# Shaping an antibody interface against the toxin RelE

The starting design is an antibody Fv, a pair of heavy-chain and light-chain variable domains, sitting across a helix and the neighbouring loops of the bacterial toxin RelE.

Target sequence: MRHCRMIKFMKTKPITVVETSVFTRRADKILGEEGRKAVIDFLANNPLAGDEIPETGGVRKVRISARGKGKSGGARVIYYYLDDDMPLFALLIYGKDEQDDMTAEQKKIVSKLAASIKGSHRRRKVK

Starting design: VH: EVQLVESGGGLVQPGGSLRLSCAASGFGYKPETTHWVRQAPGKGLEWVAATNTQRGVTTYADSVKGRFTISADTSKNTAYLQMNSLRAEDTAVYYCARPGILSYYSFAYWGQGTLVTVSS VL: DIQMTQSPSSLSASVGDRVTITCRASQSIDNYLAWYQQKPGKAPKLLIYSASRLESGVPSRFSGSRSGTDFTLTISSLQPEDFATYYCQQSDDGFTFGQGTKVEIK

Modelled complex:
């Protein structure tokens, strides 16, 4: 499933954010619907905010401090951003209390997805 | 620890200019959005301007449009407010502010403020 | 432009009281509403964002709610450190603050 987010207050041309279905379901569970929308708007305005994850071909991680009603704070958002000529892809999210880092399997999956996205984008630009 | 520190305020005559700075430190990510908010003595809060350096966008309140210019230097983690053609009604404490991640449309971080006085 | 009408302009209360402050938006602003606390000589402090979400480190006695274009900040049991001025702020189209509500000791 894909979602597009529009930037409301900066009056700019929108950057498109595409969510994986896993990201959408997990973000709603971890942050609630309004929290997910806020993360999407943040990423759309700050695509370089996260640090690149080594050996993933450009996948980034940003840490979120999210405290609420007695719950341990914190989540990690995994996303892919190449440039403004393509959507930013929100790939995965997990709670700080669930995992410290991505598993080897998750890292492999997001790396393959990033490579596929990059390859498809380059083909559209090719002359 | 996140900190925002304003500087550059002072006394200036009507028609004069000042440049304010907002130095940021302690963010665990690369924040690209900075706002300026002002508060006249004994009055409420008024949003002034915003910049997003990643998107290359600036926006201004109507009251300052054409007179103020917001900019940023990402390599120095510093935003600026160039204020020209200053008027008495621009007298205020000027705060810089930045959103949080979940609070992206709100001002989670504020500096201490810098006073600008426009008087003859 | 979106106007935020905040009421009351001031109120007096005692420690332990339940306090409510309201803001009305001149048009729909969805949940793009924040509440701030400001003490004399200090910068504002974010309490509530997205109408009802509590900012990290803010005591749970603070809560926010929405009914249409009416927004409420509630302090369930007022503490000595809660005497301050409170502002609402919309962020749906631009950024507009309410005029403030001063909460004073009775």
């Amino acid at each position: 499933m894909r979602h597009c987010r529009m930037i409301k207050f900066m009056k700019t041309k929108p950057i498109t954010v595409v969510e994986t279905s896993v990201f959408t379901r997990r973000a709603d569970k971890i942050l609630g619907e309004e929290g997910r929308k806020a993360v999407i708007d943040f990423l759309a305005n700050n695509p370089l905010a996260g640090d690149e994850i080594p050996e993933t071909g450009g996948v980034r991680k940003v840490r979120i401090s999210a405290r609420g009603k007695g719950k341990s704070g914190g989540a990690r958002v995994i996303y892919y951003y190449l440039d403004d000529d393509m959507p930013l892809f929100a790939l995965l999210i997990y709670g700080k209390d669930e995992q410290d880092d991505m598993t080897a399997e998750q890292k492999k999956i997001v790396s393959k997805l990033a490579a596929s996205i990059k390859g498809s984008h380059r083909r559209r630009k090719v002359k | 620890e996140v900190q925002l520190v304003e500087s550059g305020g002072g006394l200036v005559q009507p028609g004069g200019s000042l440049r304010l700075s907002c130095a940021a430190s302690g963010f665990g990510y690369k924040p690209e959005t900075t706002h300026w908010v002002r508060q006249a003595p004994g009055k409420g809060l008024e949003w002034v301007a915003a910049t997003n350096t990643q998107r290359g966008v600036t926006t201004y309140a109507d009251s300052v449009k054409g007179r103020f210019t917001i900019s940023a230097d990402t390599s120095k983690n510093t935003a600026y407010l160039q204020m020209n053609s200053l008027r008495a009604e621009d007298t205020a404490v000027y705060y810089c502010a930045r959103p949080g991640i979940l609070s992206y449309y709100s001002f989670a971080y504020w500096g201490q403020g810098t006073l600008v006085t426009v008087s003859s | 432009d979106i106007q935020m009408t905040q009421s009351p302009s001031s109120l007096s209360a005692s420690v332990g009281d339940r306090v409510t402050i309201t803001c009305r938006a001149s048009q729909s602003i969805d949940n793009y509403l924040a509440w701030y606390q400001q003490k004399p000589g200090k910068a504002p402090k974010l309490l509530i964002y997205s109408a009802s979400r509590l900012e990290s480190g803010v005591p749970s006695r603070f809560s926010g709610s929405r009914s249409g274009t009416d927004f409420t900040l509630t302090i369930s049991s007022l503490q000595p450190e809660d005497f301050a001025t409170y502002y609402c702020q919309q962020s749906d189209d631009g950024f507009t603050f309410g005029q403030g509500t001063k909460v004073e000791i009775k």

Residues are numbered sequentially along each chain. All structures and binding effects here come from computation, not from experiment.

Heavy-chain CDR-H3 lies at the centre: I101 rests against target F42 and I64, L102 against target L31 and G35, and Y104 and Y105 against target F9. In CDR-H1, heavy-chain Y29 meets target F42, A49 and V62, while heavy-chain K30 shares a backbone hydrogen bond with target A49. In CDR-H2, heavy-chain R55 forms a salt bridge with target D84. Light-chain N31 and D92 add polar links to target E34 and K8, respectively.

Each trial mutates the incumbent, the best design so far.

## CDR-H3 and its neighbours along the target helix

Trial 1 combines heavy-chain E32->D, T51->R and L102->R, and the predicted effect is strongly negative. In the incumbent, these residues touch target N46, M10 (lightly) and the L31/G35 patch, respectively. The variant cannot be placed reliably, so its contacts are unknown. Long, charged arginines plausibly suit the nonpolar sites poorly, but no single mutation can be blamed.

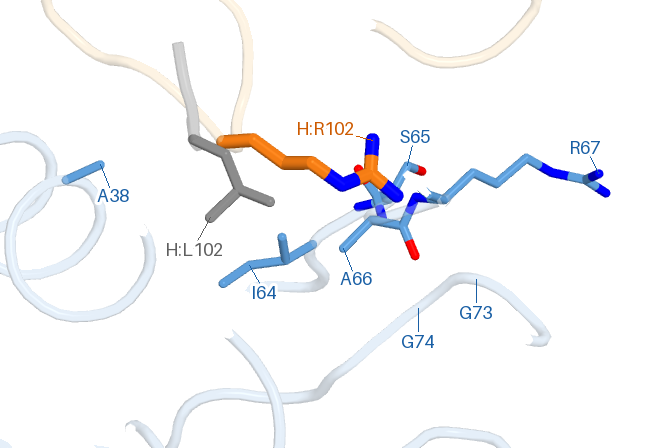
Heavy-chain L102->R is laid onto the earlier design's pose near target A38, I64 and R67, with the old side chain gray, the new one orange and target residues blue. Dashes in these pictures mark polar contacts in a single prediction; some don't hold up in repeat predictions, and the text doesn't count them.

Trial 2 makes heavy-chain V57->E and Y104->W with light-chain F95->L, a set predicted to be neutral. The tryptophan keeps target F42 and N45, trading F9 for I7 and N46. The CDR-H2 glutamate adds hydrogen bonds to target T12, and the CDR-L3 leucine still meets target F9. The additional bonds bring no net gain, and the starting design stays.

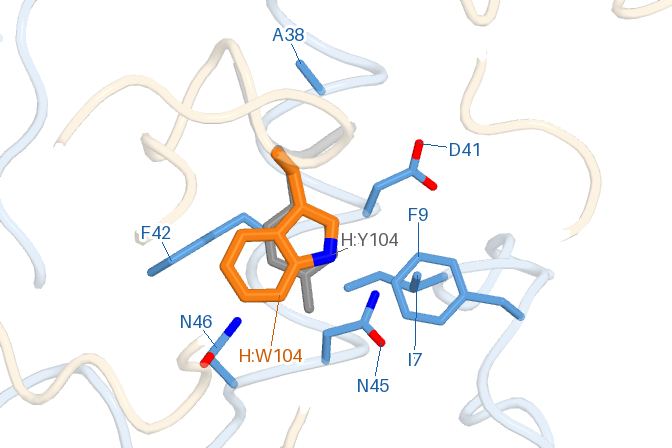
Heavy-chain Y104->W is shown among target I7, F9, F42 and N45.

In trial 3, heavy-chain L102->V and Y104->G are expected to reduce affinity. Valine shortens the side chain that reaches target L31 and G35, and glycine removes the ring lying against target F9, F42 and N45. No dependable pose emerges, but lost hydrophobic burial is a reasonable inference.

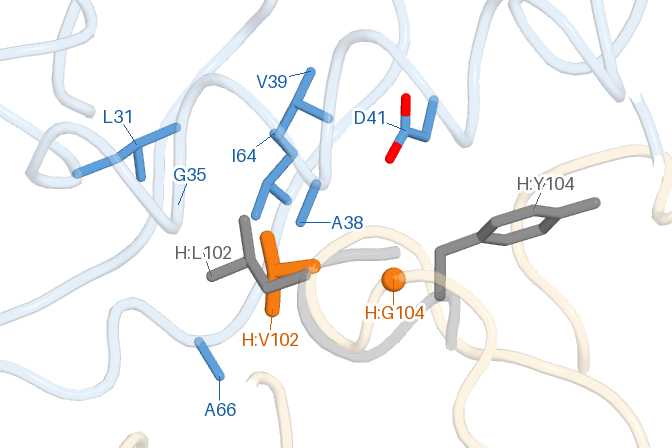
Heavy-chain L102->V and Y104->G appear with target L31, G35, A38 and D41.

## CDR-H1 and the surrounding contacts

Trial 4 brings heavy-chain E32->K, T59->A and G100->D, one in each CDR, and is predicted to be deleterious. It reverses a charge beside target N46, trims a light contact with target F9 and M10, and introduces a carboxylate where glycine grazes target F42. Burying that charge could be costly, although the new pose is too uncertain to tell.

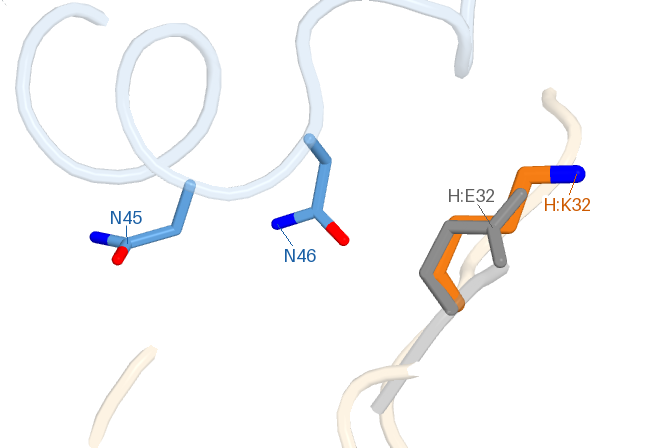
Heavy-chain E32->K is drawn beside target N45 and N46.

Trial 5 pairs heavy-chain Y29->F with light-chain Y32->D, and the variant is expected to be a weaker binder. The first mutation removes the hydroxyl from a ring touching target F42, A49 and V62. The second puts an acid in CDR-L1, near target R5 and D41. Without a trustworthy pose, the contacts leave the cause open.

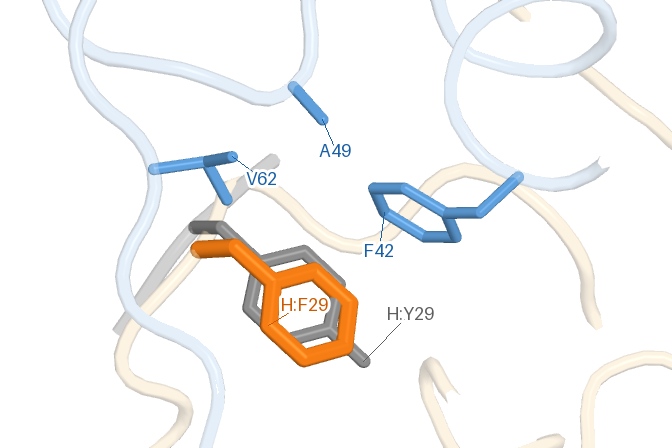
Heavy-chain Y29->F is shown with target F42, A49 and V62.

## CDR-H2, CDR-L2 and the adjoining loops

In trial 6, heavy-chain V57->M and light-chain R53->Y are predicted to leave binding about the same. Methionine keeps target M10 but gives up T12. In CDR-L2, tyrosine leans on target E34, replacing arginine's hydrogen bond to the backbone of target L31. These exchanges, with new packing nearby on target F9 and M10, seem to balance. Neither mutation is kept.

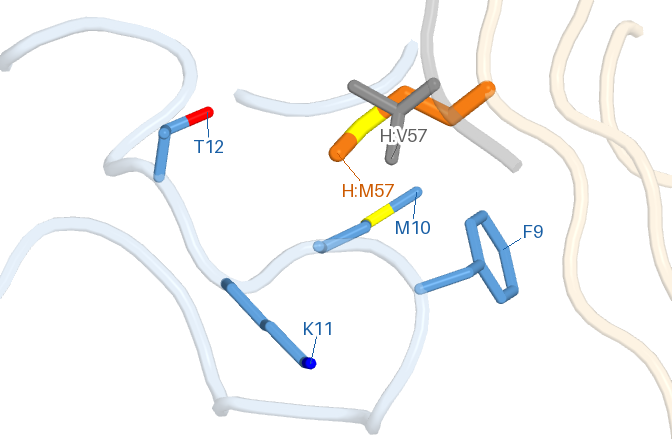
Heavy-chain V57->M appears alongside target F9, M10, K11 and T12.

Trial 7 introduces heavy-chain Y29->N and L102->I with light-chain L54->D, and the predicted effect is neutral. Asparagine loses the tyrosine's packing and only brushes target A49. Isoleucine makes loose contacts around target L31, G35 and I64, and the light-chain position stays just within reach of target R67. A new hydrogen bond from heavy-chain T59 to the backbone of target F9 may compensate. The incumbent stands, though its Y29 ring appears dispensable in this combination.

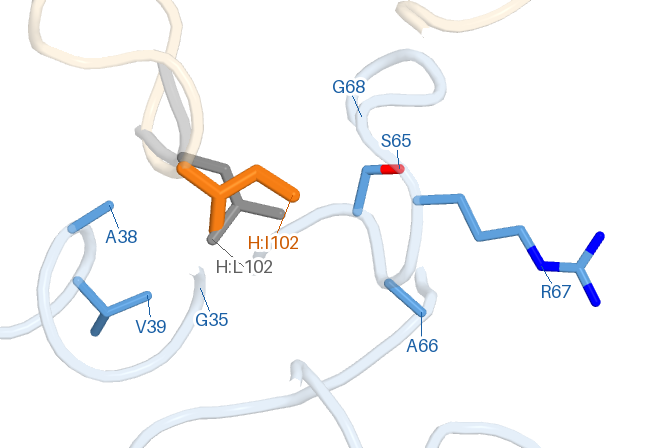
Heavy-chain L102->I is shown near target G35, A38, V39 and A66.

Trial 8 makes heavy-chain T51->N and N52->Y in CDR-H2, and the pair is predicted to boost binding. Position 52 exchanges a hydrogen bond to the backbone of target N45 for packing against target M10, while position 51 loses its faint touch on M10. An aromatic ring suits methionine's polarizable side chain, but the new asparagine could also act through loop shape. Elsewhere, heavy-chain Y105 gains target R5, while the salt bridge to target D84 and the hydrogen bond to target E34 lapse. This variant becomes the incumbent.

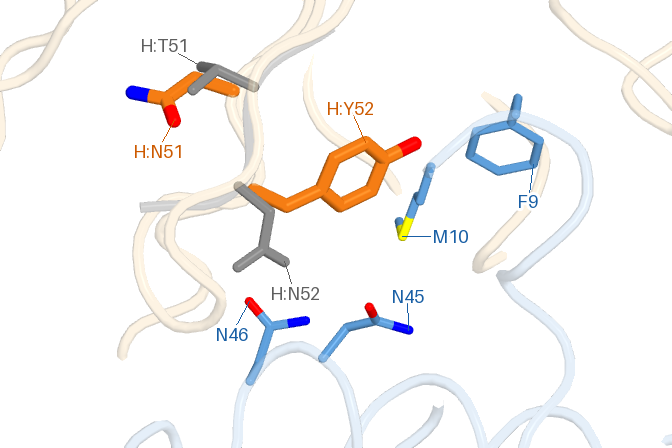
Heavy-chain T51->N and N52->Y are drawn with target F9, M10, N45 and N46.

Trial 9 combines heavy-chain G100->N with light-chain R53->F and S91->G, and is predicted to diminish binding. All three positions previously make only glancing contacts. Now asparagine meets target R67, phenylalanine meets target E34, and glycine skims target F9. However, heavy-chain K30 loses its hydrogen bond and packing with target A49, and heavy-chain Y104 loses target D41. Those losses may outweigh the gains.

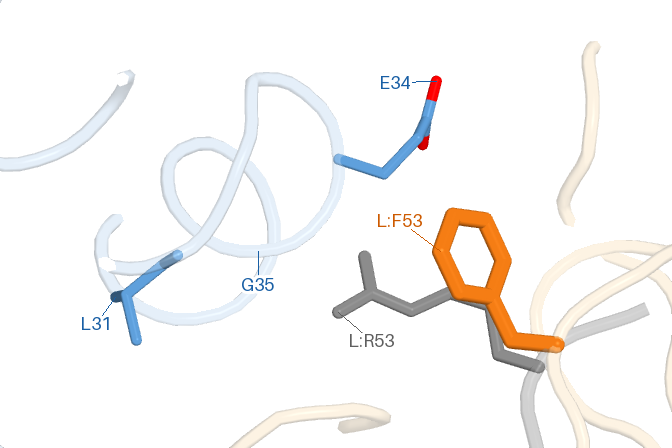
Light-chain R53->F appears beside target L31, E34 and G35.

## The target's N46 loop and the helix beside it

With heavy-chain T33->D and Q54->S, the design in trial 10 is expected to be a much stronger binder. In CDR-H1, aspartate keeps threonine's hydrogen bond to target N46, and a charged acceptor may make it firmer. In CDR-H2, serine touches only target P47, where glutamine also engages N46 and L48. The smaller residue may let the loops settle: heavy-chain E32 gains a backbone hydrogen bond to target N46, heavy-chain R55 regains target D84, and heavy-chain Y105 bonds to the backbone of target K37. The mutations share the credit, and both enter the incumbent.

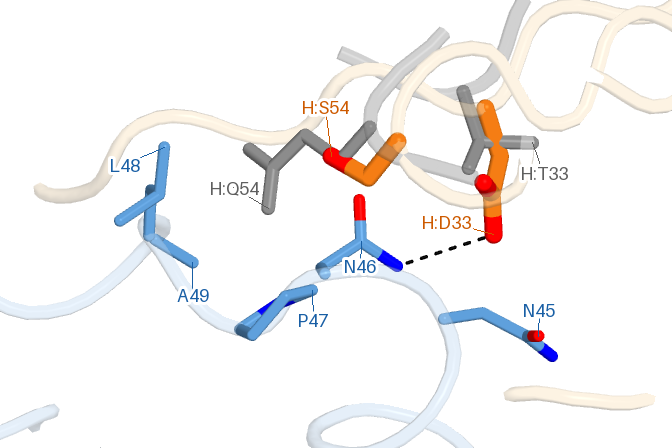
Heavy-chain T33->D and Q54->S are shown with target N46, P47 and L48.

Trial 11 makes heavy-chain Y29->F and I101->V, which are expected to reduce affinity sharply. Valine still reaches target F42 and I64, but phenylalanine holds none of tyrosine's contacts steadily. The pose shifts, and heavy-chain E32 and D33 lose their hydrogen bonds to target N46, while heavy-chain S54 leaves target P47. Removing just a hydroxyl and a methyl group apparently unsettles the neighbouring network.

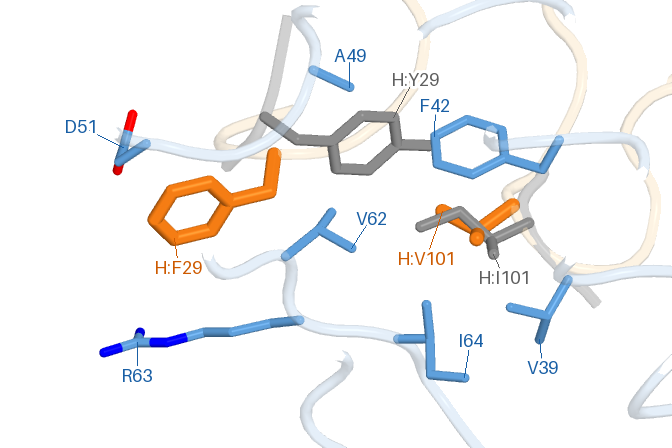
Heavy-chain Y29->F and I101->V appear among target F42, A49, V62 and I64.

In trial 12, heavy-chain S54->D and Y105->H with light-chain N31->D are predicted to be highly deleterious. In the incumbent, the serine touches target P47, the tyrosine engages target K37, A38 and D41, and the asparagine bonds to target E34. The variant has no reliable pose. Histidine may be too short to replace tyrosine, and the light-chain aspartate may repel target E34.

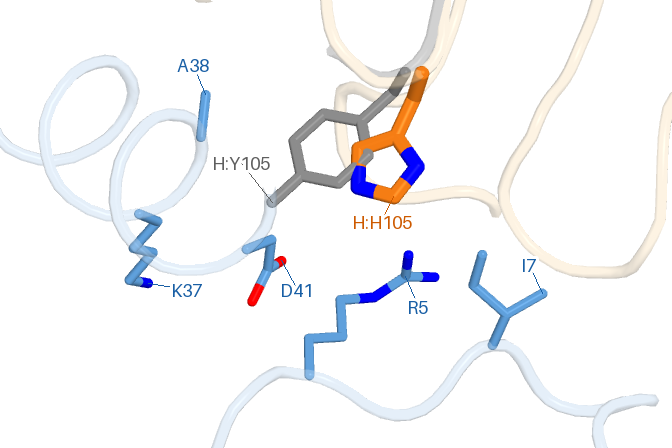
Heavy-chain Y105->H is overlaid on the earlier design's pose near target K37, A38 and D41.

Trial 13 tests heavy-chain P31->A, S54->E and Y104->V, and the predicted effect is strongly negative. Valine is unlikely to cover target A38, D41, F42 and N45 as tyrosine does, and its side chain cannot hydrogen-bond to N45. Losing a rigid proline near target N46 and adding charge beside target P47 may also matter. The variant's placement is uncertain, so these remain inferences.

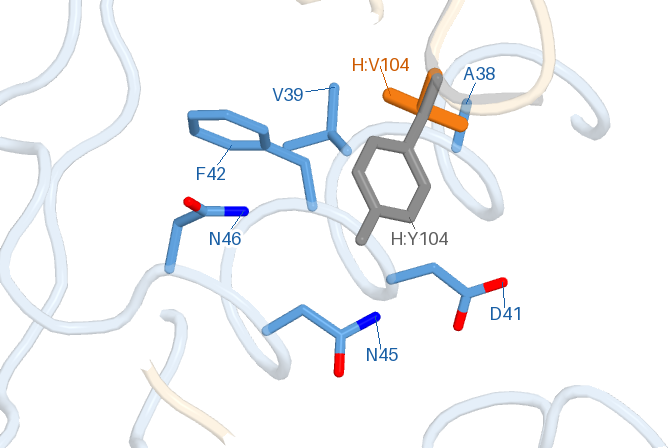
Heavy-chain Y104->V is laid onto the earlier design's pose beside target D41, F42 and N45.

## The target's N-terminal segment and the light-chain edge

Trial 14 joins heavy-chain Y52->N to light-chain D92->Y and F95->V, and the set is predicted to be beneficial. The restored asparagine leaves target M10 and recovers its bond to the backbone of target N45. In CDR-L3, tyrosine gives up salt bridges to target R5 and K8, while valine retains target F9. Heavy-chain H35 and A50 gain packing on target F9 and M10, respectively, suggesting that the smaller side chains let this segment nestle in. All three mutations are carried forward, so the tyrosine from trial 8 is not required here.

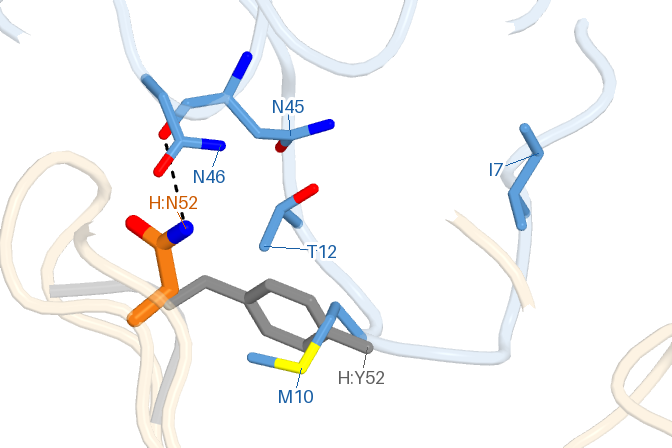
Heavy-chain Y52->N is drawn with target M10, T12, N45 and N46.

Trial 15 introduces heavy-chain T59->Y with light-chain S50->Y and S91->M, and is predicted to diminish binding greatly. Heavy-chain position 59 moves from target K11 to R5, M6 and F9. The methionine meets target M10 instead of F9, and the CDR-L2 tyrosine presses on target E34. The binder shifts, losing the salt bridge between heavy-chain K30 and target D51, along with heavy-chain R55's packing on target T12. The combined bulk probably disturbs the fit.

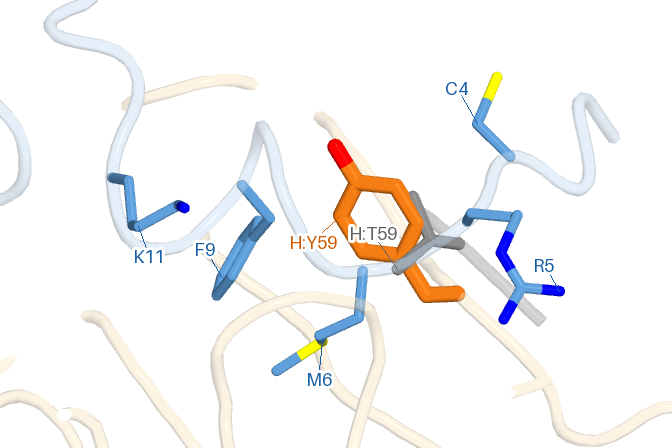
Heavy-chain T59->Y appears near target R5, M6, F9 and K11.

In trial 16, heavy-chain V57->Q and light-chain N31->D give what is expected to be a weaker binder. Glutamine preserves valine's contact with target T12, but aspartate replaces a hydrogen bond to target E34 with a close pairing of negative charges. The salt bridge to target D51 also disappears. Repulsion is a likely contributor, consistent with trial 12, although neither trial isolates it.

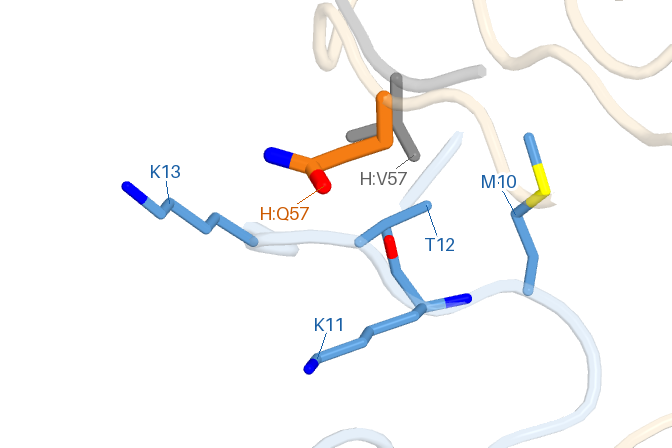
Heavy-chain V57->Q is shown alongside target M10, K11, T12 and K13.

## The whole interface

The best design comes from trial 14. It has a confidently modelled interface and is expected to be a much stronger binder than the start. It carries heavy-chain T33->D, T51->N and Q54->S with light-chain D92->Y and F95->V.

Final design: VH: EVQLVESGGGLVQPGGSLRLSCAASGFGYKPEDTHWVRQAPGKGLEWVAANNTSRGVTTYADSVKGRFTISADTSKNTAYLQMNSLRAEDTAVYYCARPGILSYYSFAYWGQGTLVTVSS VL: DIQMTQSPSSLSASVGDRVTITCRASQSIDNYLAWYQQKPGKAPKLLIYSASRLESGVPSRFSGSRSGTDFTLTISSLQPEDFATYYCQQSYDGVTFGQGTKVEIK

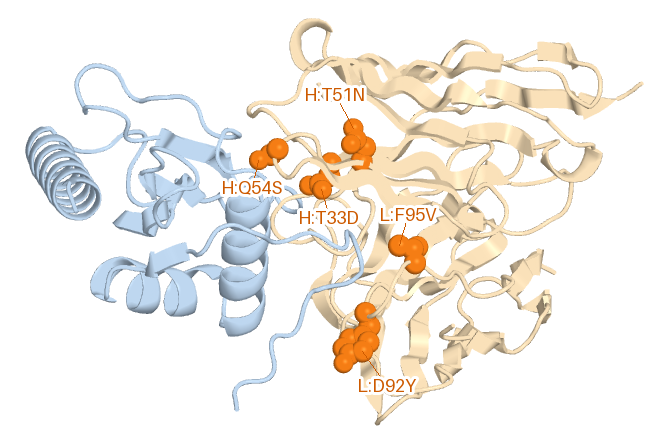
The final complex shows the target in pale blue and the binder in pale orange, with side chains that differ from the start as orange spheres.

The predictions favor a hydrophobic and aromatic centre: heavy-chain I101 against target F42 and I64, leucine or isoleucine at 102, a large aromatic at 104, and Y105 bonding to target D41. Around target F9, light-chain position 95 accepts nonpolar side chains of several sizes, and nearby heavy-chain position 57 is fairly tolerant.

Beside that centre, they favor a polar network on target N45 and N46, made by heavy-chain E32, D33 and N52, with a small serine at 54. Heavy-chain K30 and R55 supply positive partners for target D51 and D84, and light-chain N31 offers a neutral donor to target E34.

The predictions disfavor acids at light-chain 31 or heavy-chain 54, small residues at heavy-chain 104, replacing heavy-chain G100, and adding bulk at several edge positions at once. Heavy-chain Y29->F also accompanies predicted losses, although asparagine there is tolerated. Every trial changes several residues together, so each of these preferences is an inference from combinations.